User: The target is a bacterial HotDog ACOT-type domain-containing protein, and the site mixes aromatic and aliphatic side chains with acidic residues and exposed backbone. A nanobody has to cover the greasy parts while giving partners to the polar groups it takes out of water. Numbering is sequential along each chain, with no antibody scheme.

Target sequence: MQFFSRKWVKPEDLNANKTLFGGRLLGWIDEEAAIYAMCQLKDKKVVTKFMSEINFVSAATYGDVIEIGLKTLAFGRTSVTMQCEVRNKDTKQKILTVDKIVFVLLDEDGKPKPHGITMPE

Starting nanobody: EVQLVESGGGLVQPGRSLTLSCAASGFTLRTEVMGWYRQAPGKQRELVAAIILSDTKYADSVKGRFTISRDNAKNSIYLQMNSLRPEDTALYYCARLRFRYGKPFAVWGQGTQVTVSS

Structure prediction before any mutation:
Amino acid sequence: MQFFSRKWVKPEDLNANKTLFGGRLLGWIDEEAAIYAMCQLKDKKVVTKFMSEINFVSAATYGDVIEIGLKTLAFGRTSVTMQCEVRNKDTKQKILTVDKIVFVLLDEDGKPKPHGITMPE
Amino acid sequence: EVQLVESGGGLVQPGRSLTLSCAASGFTLRTEVMGWYRQAPGKQRELVAAIILSDTKYADSVKGRFTISRDNAKNSIYLQMNSLRPEDTALYYCARLRFRYGKPFAVWGQGTQVTVSS
């Protein structure tokens, strides 16, 4: 698991309970995961296919710094699958996990395209 | 085909309540970030409420008055609007929010009009 991003939780990021809104966090996760997928597949034409099993483990609050970690699980013919862990940078407490995030490589017509990659970098 | 169909809008008096519905087809909304947006004439479209699983977020102007909810069996989200004010008059849109390179993009419904006046 490599931790690539630090995000400072700000007041505008909060949900109704004054903790980090999961939707805001998923947007941060998608950005980091997309960059990771581009690096793994050596191509920028990736799209998120799905995220499975999102687990809200603990809350983050304003002023916390979080870090987003990613790990490659598998390569399909046109896809890459990774897992995600978000944790508090200081305490290392888990905030959210995503068991699988799948990105698909697309051609110019928006169709899935084989990538030929079998080993993570 | 992905579609979002809003319903439940109408003309209501100030202080009254209204429930908006959004039925989704072409996808399962359970793990999606879903939201309600509104646009008053001459103004920019603004987020009203968002939901992912059990986690919710509201615009400050509607906190305590509006409640977003999800029914997975009906593949639908709802907006319960209480204590309506003339300022809530707008076209209300249901949206599925996705991200591409961290930037949000949405699939939108056609909208349902809510008019609050005496």

How should I read the trials?

Advisor: Each trial makes one or more substitutions in the incumbent, the best design so far, and is compared with it. All structures and binding outcomes are computed and await experimental confirmation.

User: Does I51W leave the nanobody's affinity intact?

Advisor: No, predicted affinity drops sharply. I51, in CDR2, only grazes target F21, and with tryptophan there is no reliable model of the complex. The large indole may disturb the neighboring CDR2 residues that lie against F21, but that is an inference.

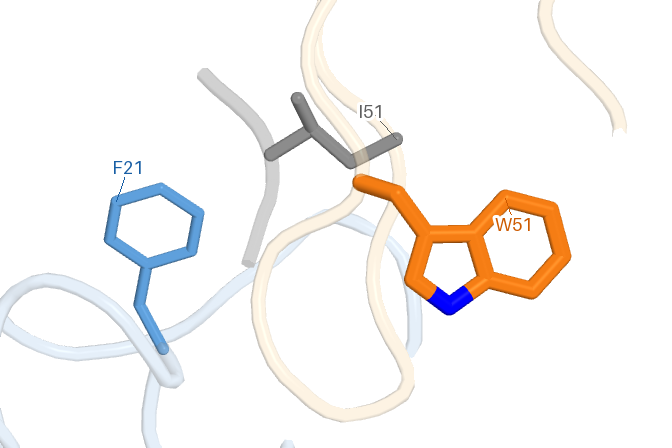
I51W beside target F21, with the old side chain in gray, the new one in orange and target residues in blue. Throughout, dashed lines are the polar contacts of just the one model drawn; a bond that most other predictions lack is treated as absent in the text.

User: Is G102I harmful or helpful?

Advisor: Harmful, according to the prediction. G102, in CDR3, lightly brushes G27, D30 and E31 on a target helix. The isoleucine variant has no dependable placement. A branched side chain may be hard to fit so close to the helix.

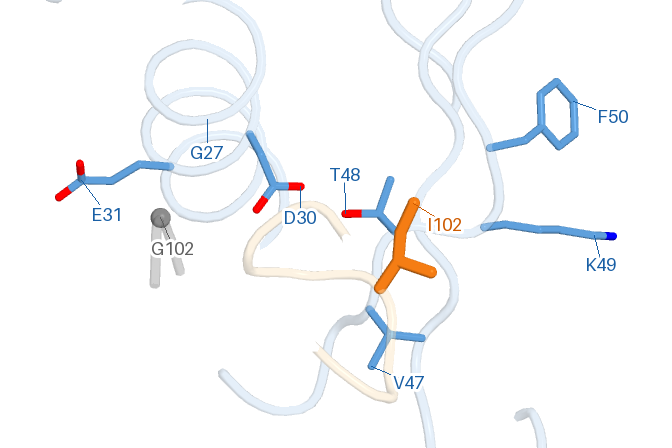
G102I overlaid on the incumbent's pose, with target G27, D30, E31 and V47 through F50.

User: For G102H, which way does binding move, if at all?

Advisor: Downward: predicted binding deteriorates. Glycine's light contact with the helix again gives way to an uncertain pose. Histidine is flatter and more polar than isoleucine, so the shared problem may be added bulk or the loss of glycine's backbone freedom.

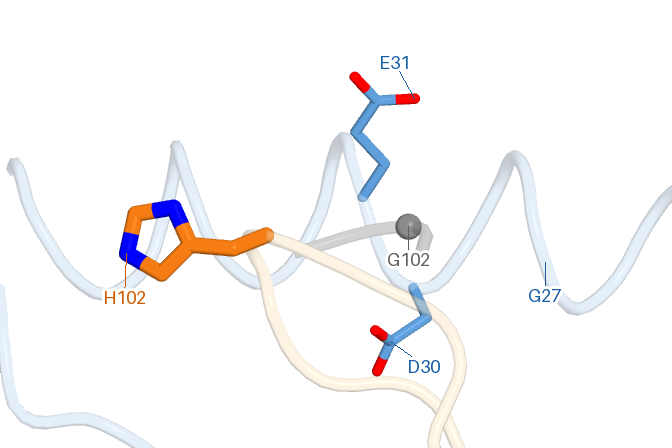
G102H overlaid on the incumbent's pose, with target G27, D30 and E31.

User: Is D55G+Y58E an upgrade?

Advisor: No, a large predicted downgrade. In CDR2, D55 hydrogen-bonds to target N15 and the backbone of G22 while resting against F21 and F56. Binder Y58 leans on target A16. The variant cannot be placed with confidence. Removing the aspartate side chain and exchanging a ring for a charge could each hurt, and this trial cannot separate them.

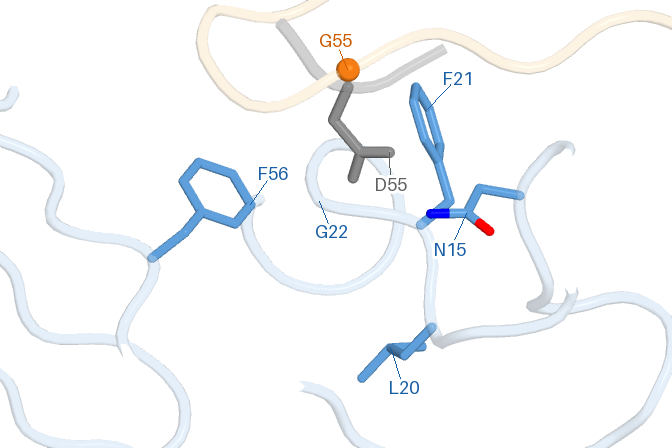
D55G overlaid on the incumbent's pose, with target N15, L20, F21, G22 and F56.

User: Evaluate A50F: better binder, worse binder, or equivalent?

Advisor: A much worse binder, as modelled. The methyl group of A50, in CDR2, sits against target F21, while the phenylalanine variant yields no trustworthy pose. Pairing two aromatic rings needs room, and the new ring probably takes space that F21 occupies.

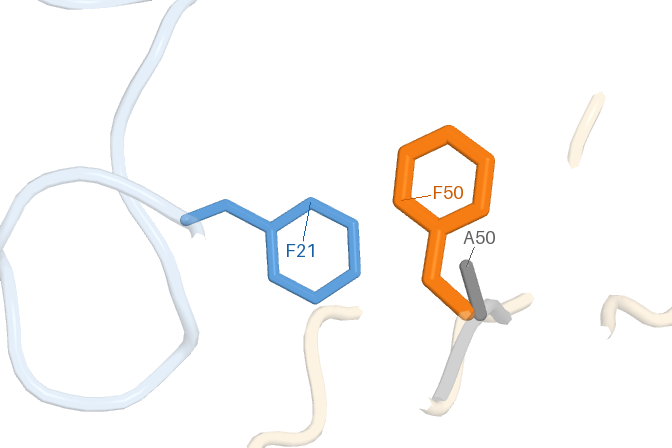
A50F overlaid on the incumbent's pose, next to target F21.

User: Could A106L cost the binder some of its grip?

Advisor: Yes, the predicted grip loosens. A106, in CDR3, makes no lasting contact with the target, and the leucine variant's placement is uncertain. The contacts do not explain this loss.

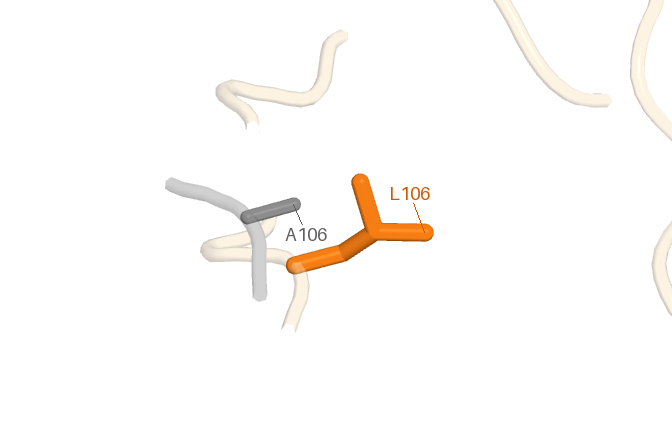
A106L, with no target residue near enough to draw.

User: Does A106P leave affinity intact?

Advisor: Predicted affinity actually increases, and this variant becomes the incumbent. Neither alanine nor proline steadily touches the target, so any explanation is indirect. Proline restricts the backbone and may hold CDR3 in a useful shape, which leucine's extra bulk would not do.

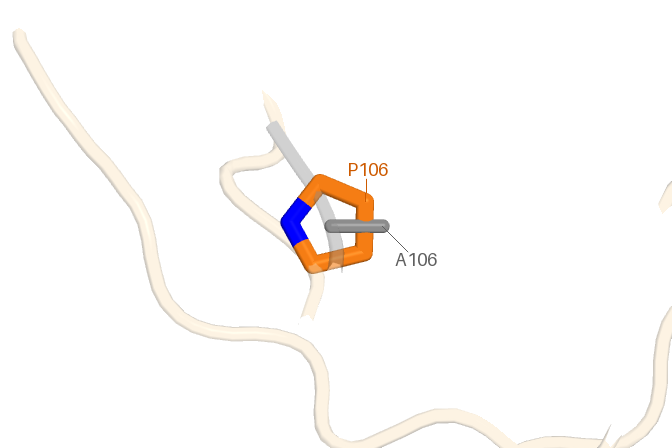
A106P, with no target residue near enough to draw.

User: Is D55E+Y101S harmful or helpful?

Advisor: Very harmful, the prediction suggests. Binder Y101 reaches from CDR3 to lie against target A34 and M38 and hydrogen-bond to the backbone of K44 and V46, while its own backbone bonds to target D30. The variant has no reliable pose. Serine lacks tyrosine's reach, and glutamate may overshoot the target partners of D55, so either substitution could be responsible.

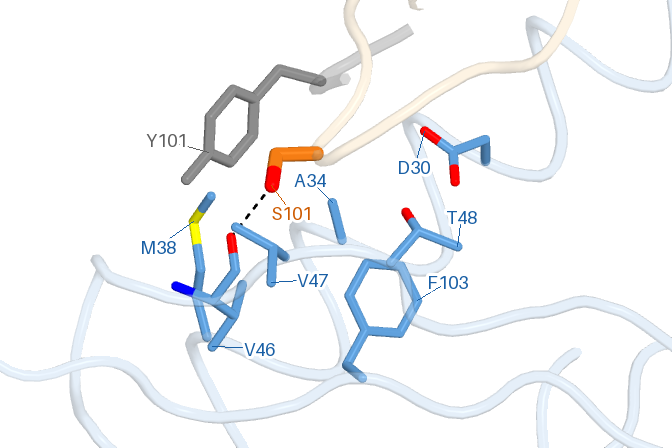
Y101S among target residues including D30, A34, M38, V46 and V47.

User: For D55F+Y58P, what is the direction of any change in binding?

Advisor: Steeply downward: computed binding deteriorates. No convincing pose replaces the one in which D55 bonds to target N15 and G22 and binder Y58 covers target A16. Phenylalanine's side chain cannot form those hydrogen bonds, and proline could distort the end of CDR2. Their separate effects are unknown.

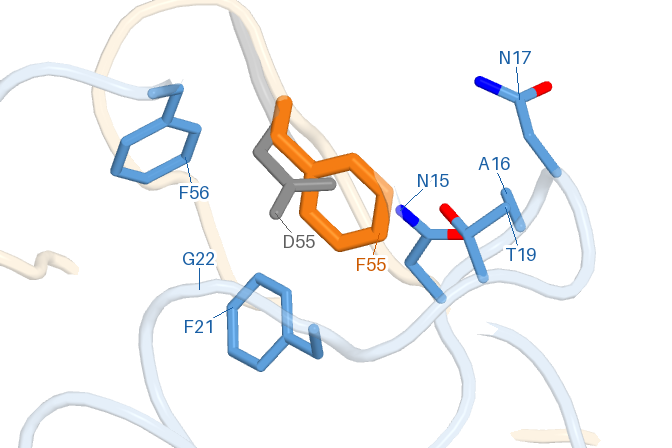
D55F overlaid on the incumbent's pose, with target residues including N15, A16, F21, G22 and F56.

User: Is L53K+L97I an upgrade?

Advisor: Yes, a predicted upgrade, and both substitutions join A106P in the incumbent. In CDR2, L53 only skims target I54, whereas K53 hydrogen-bonds to that residue's backbone and lies against target F56. Lysine's long carbon chain and polar tip plausibly suit this mixed surface. Binder position 97, in CDR3, has no persistent target contact before or after, and binder R100 loses its packing against target V47. The new contacts point toward lysine, but the gain belongs to the pair.

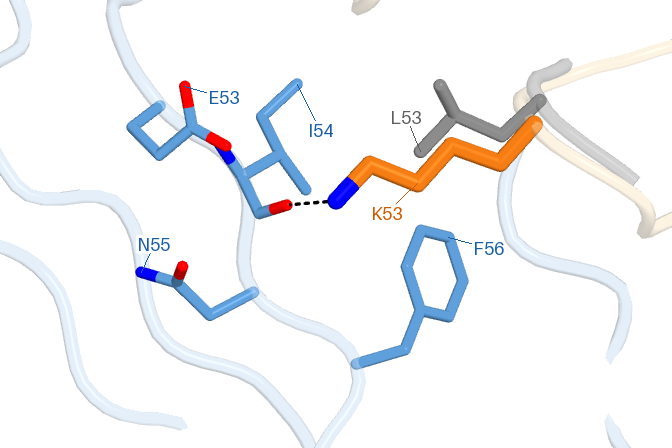
L53K beside target E53, I54, N55 and F56.

User: Evaluate V33L: better, worse, or equivalent?

Advisor: A better binder by prediction, so L33 is carried forward. V33, in CDR1, scarcely reaches target G23 and L26, while leucine settles against target F21 and G23. The extra carbon seems to fill a gap beside the same aromatic ring that CDR2 contacts.

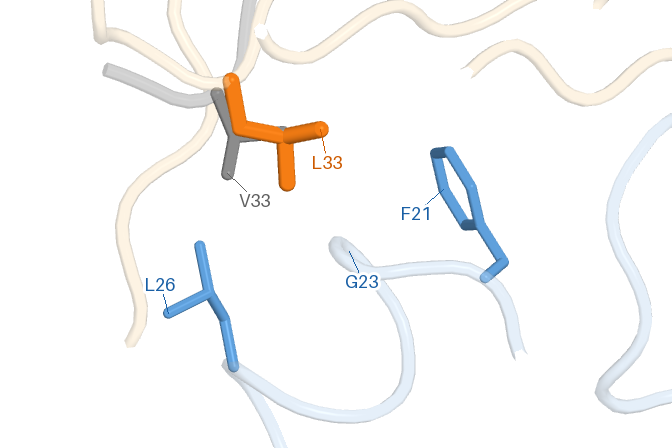
V33L with target F21, G23 and L26.

User: Could S54D cost the binder some of its grip?

Advisor: No, the modelled grip stays about as before, and the incumbent keeps serine. Neither side chain at this CDR2 position holds a contact with the target, which may be why the added charge matters little.

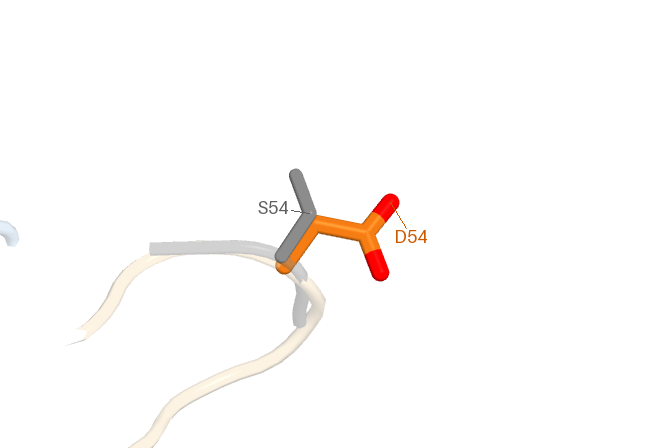
S54D, with no target residue near enough to draw.

User: Does G102R leave affinity intact?

Advisor: No, predicted affinity falls a long way. In the incumbent, the backbone of G102 hydrogen-bonds to target D30. Arginine loses that bond, though it lies against target E31 and forms a salt bridge with it. The charge pairing evidently does not compensate. Together with isoleucine and histidine, this suggests that the loop needs glycine's small size or flexibility beside the helix.

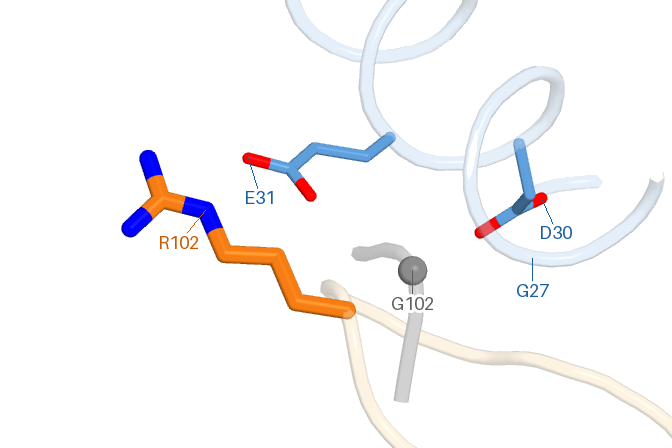
G102R with target G27, D30 and E31.

User: Is D55L harmful or helpful?

Advisor: Severely harmful, as computed. D55 bonds to target N15 and the backbone of G22 and nestles against N15 and F21, while the leucine variant has no dependable pose. Leucine is similar in shape but nonpolar, so the hydrogen bonds probably matter. This trial isolates position 55 and is consistent with the losses in the pairs carrying glycine, glutamate or phenylalanine there.

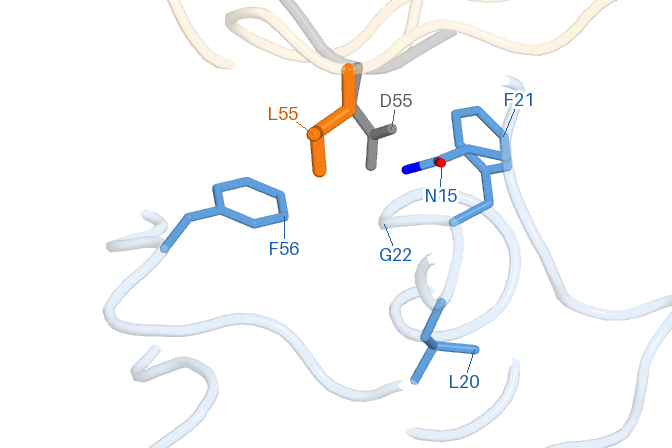
D55L with target N15, L20, F21, G22 and F56.

User: For T31N+F99P, which way does binding move, if at all?

Advisor: Downward: predicted binding deteriorates. In CDR1, T31 rests on target E53. Asparagine keeps that contact, adds packing with target I54 and hydrogen-bonds to the backbone of target S52 and I54. In CDR3, F99 covers target L26, G27 and D30, but proline no longer reaches L26. The lost ring may outweigh the new bonds, though the pair alone cannot establish that.

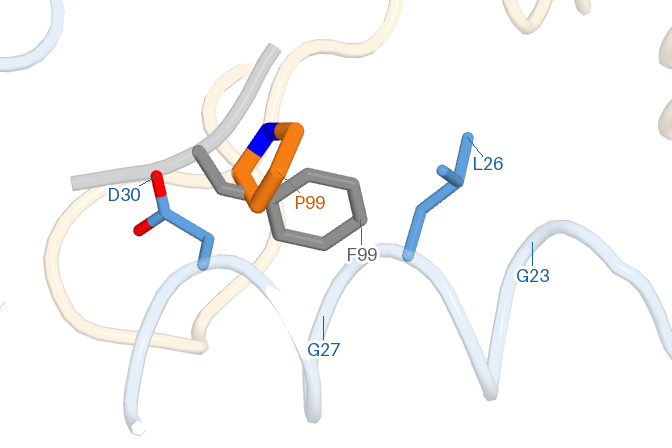
F99P with target G23, L26, G27 and D30.

User: Is T31N alone an upgrade?

Advisor: Yes, a predicted upgrade, and it enters the incumbent. Where threonine only rests on target E53, asparagine contacts E53 and I54 and hydrogen-bonds to the target backbone at M51, S52 and I54. An amide can both donate and accept hydrogen bonds, which likely suits this exposed backbone. Elsewhere, binder I52 gains packing against target F21, and binder K53 loses its bond to target I54. The result also implicates F99P in the preceding loss.

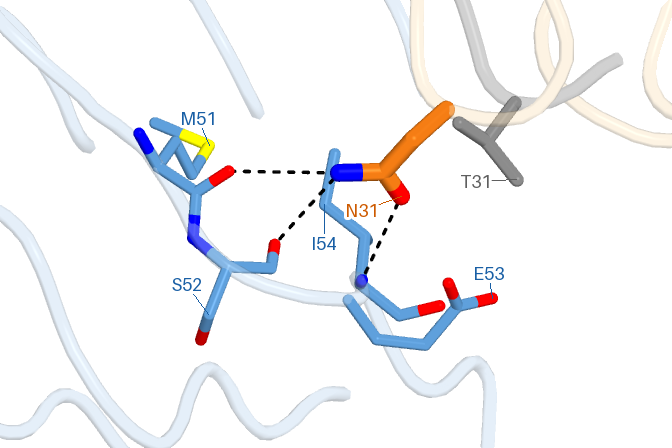
T31N with target M51, S52, E53 and I54.

User: Which design is best overall?

Advisor: The one carrying T31N+V33L+L53K+L97I+A106P. It is predicted to bind far better than the start, and its interface is modelled with confidence.

Final nanobody: EVQLVESGGGLVQPGRSLTLSCAASGFTLRNELMGWYRQAPGKQRELVAAIIKSDTKYADSVKGRFTISRDNAKNSIYLQMNSLRPEDTALYYCARIRFRYGKPFPVWGQGTQVTVSS

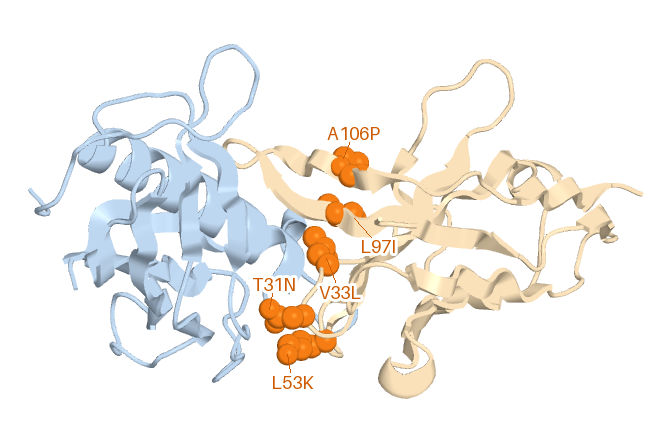
The whole final complex, with the target in pale blue, the binder in pale orange and side chains that differ from the start as orange spheres.

User: What does this target want from a binder?

Advisor: The predictions favor a close fit around target F21, supplied by a small A50, medium hydrophobic side chains at L33 and I52, and packing from K57. They also favor well-placed polar groups: aspartate at binder position 55 for target N15 and G22, and asparagine at 31 for the target backbone around S52.

Binder K53, favored together with I97, lies against target F56 in the final model, where it and binder R30 form salt bridges with target E53. Binder T56 and K57 bond to the target backbone, though neither is varied here.

Along the target helix, the predictions favor phenylalanine over proline at binder position 99, and glycine at 102. Binder Y101 and Y58 also make contacts, but their individual worth is unresolved. Away from the interface, proline is favored at 106 and leucine is not.

The things to avoid, by these predictions, are large aromatic side chains at binder positions 50 and 51, replacing D55, and adding bulk at 102, even when it offers a salt bridge.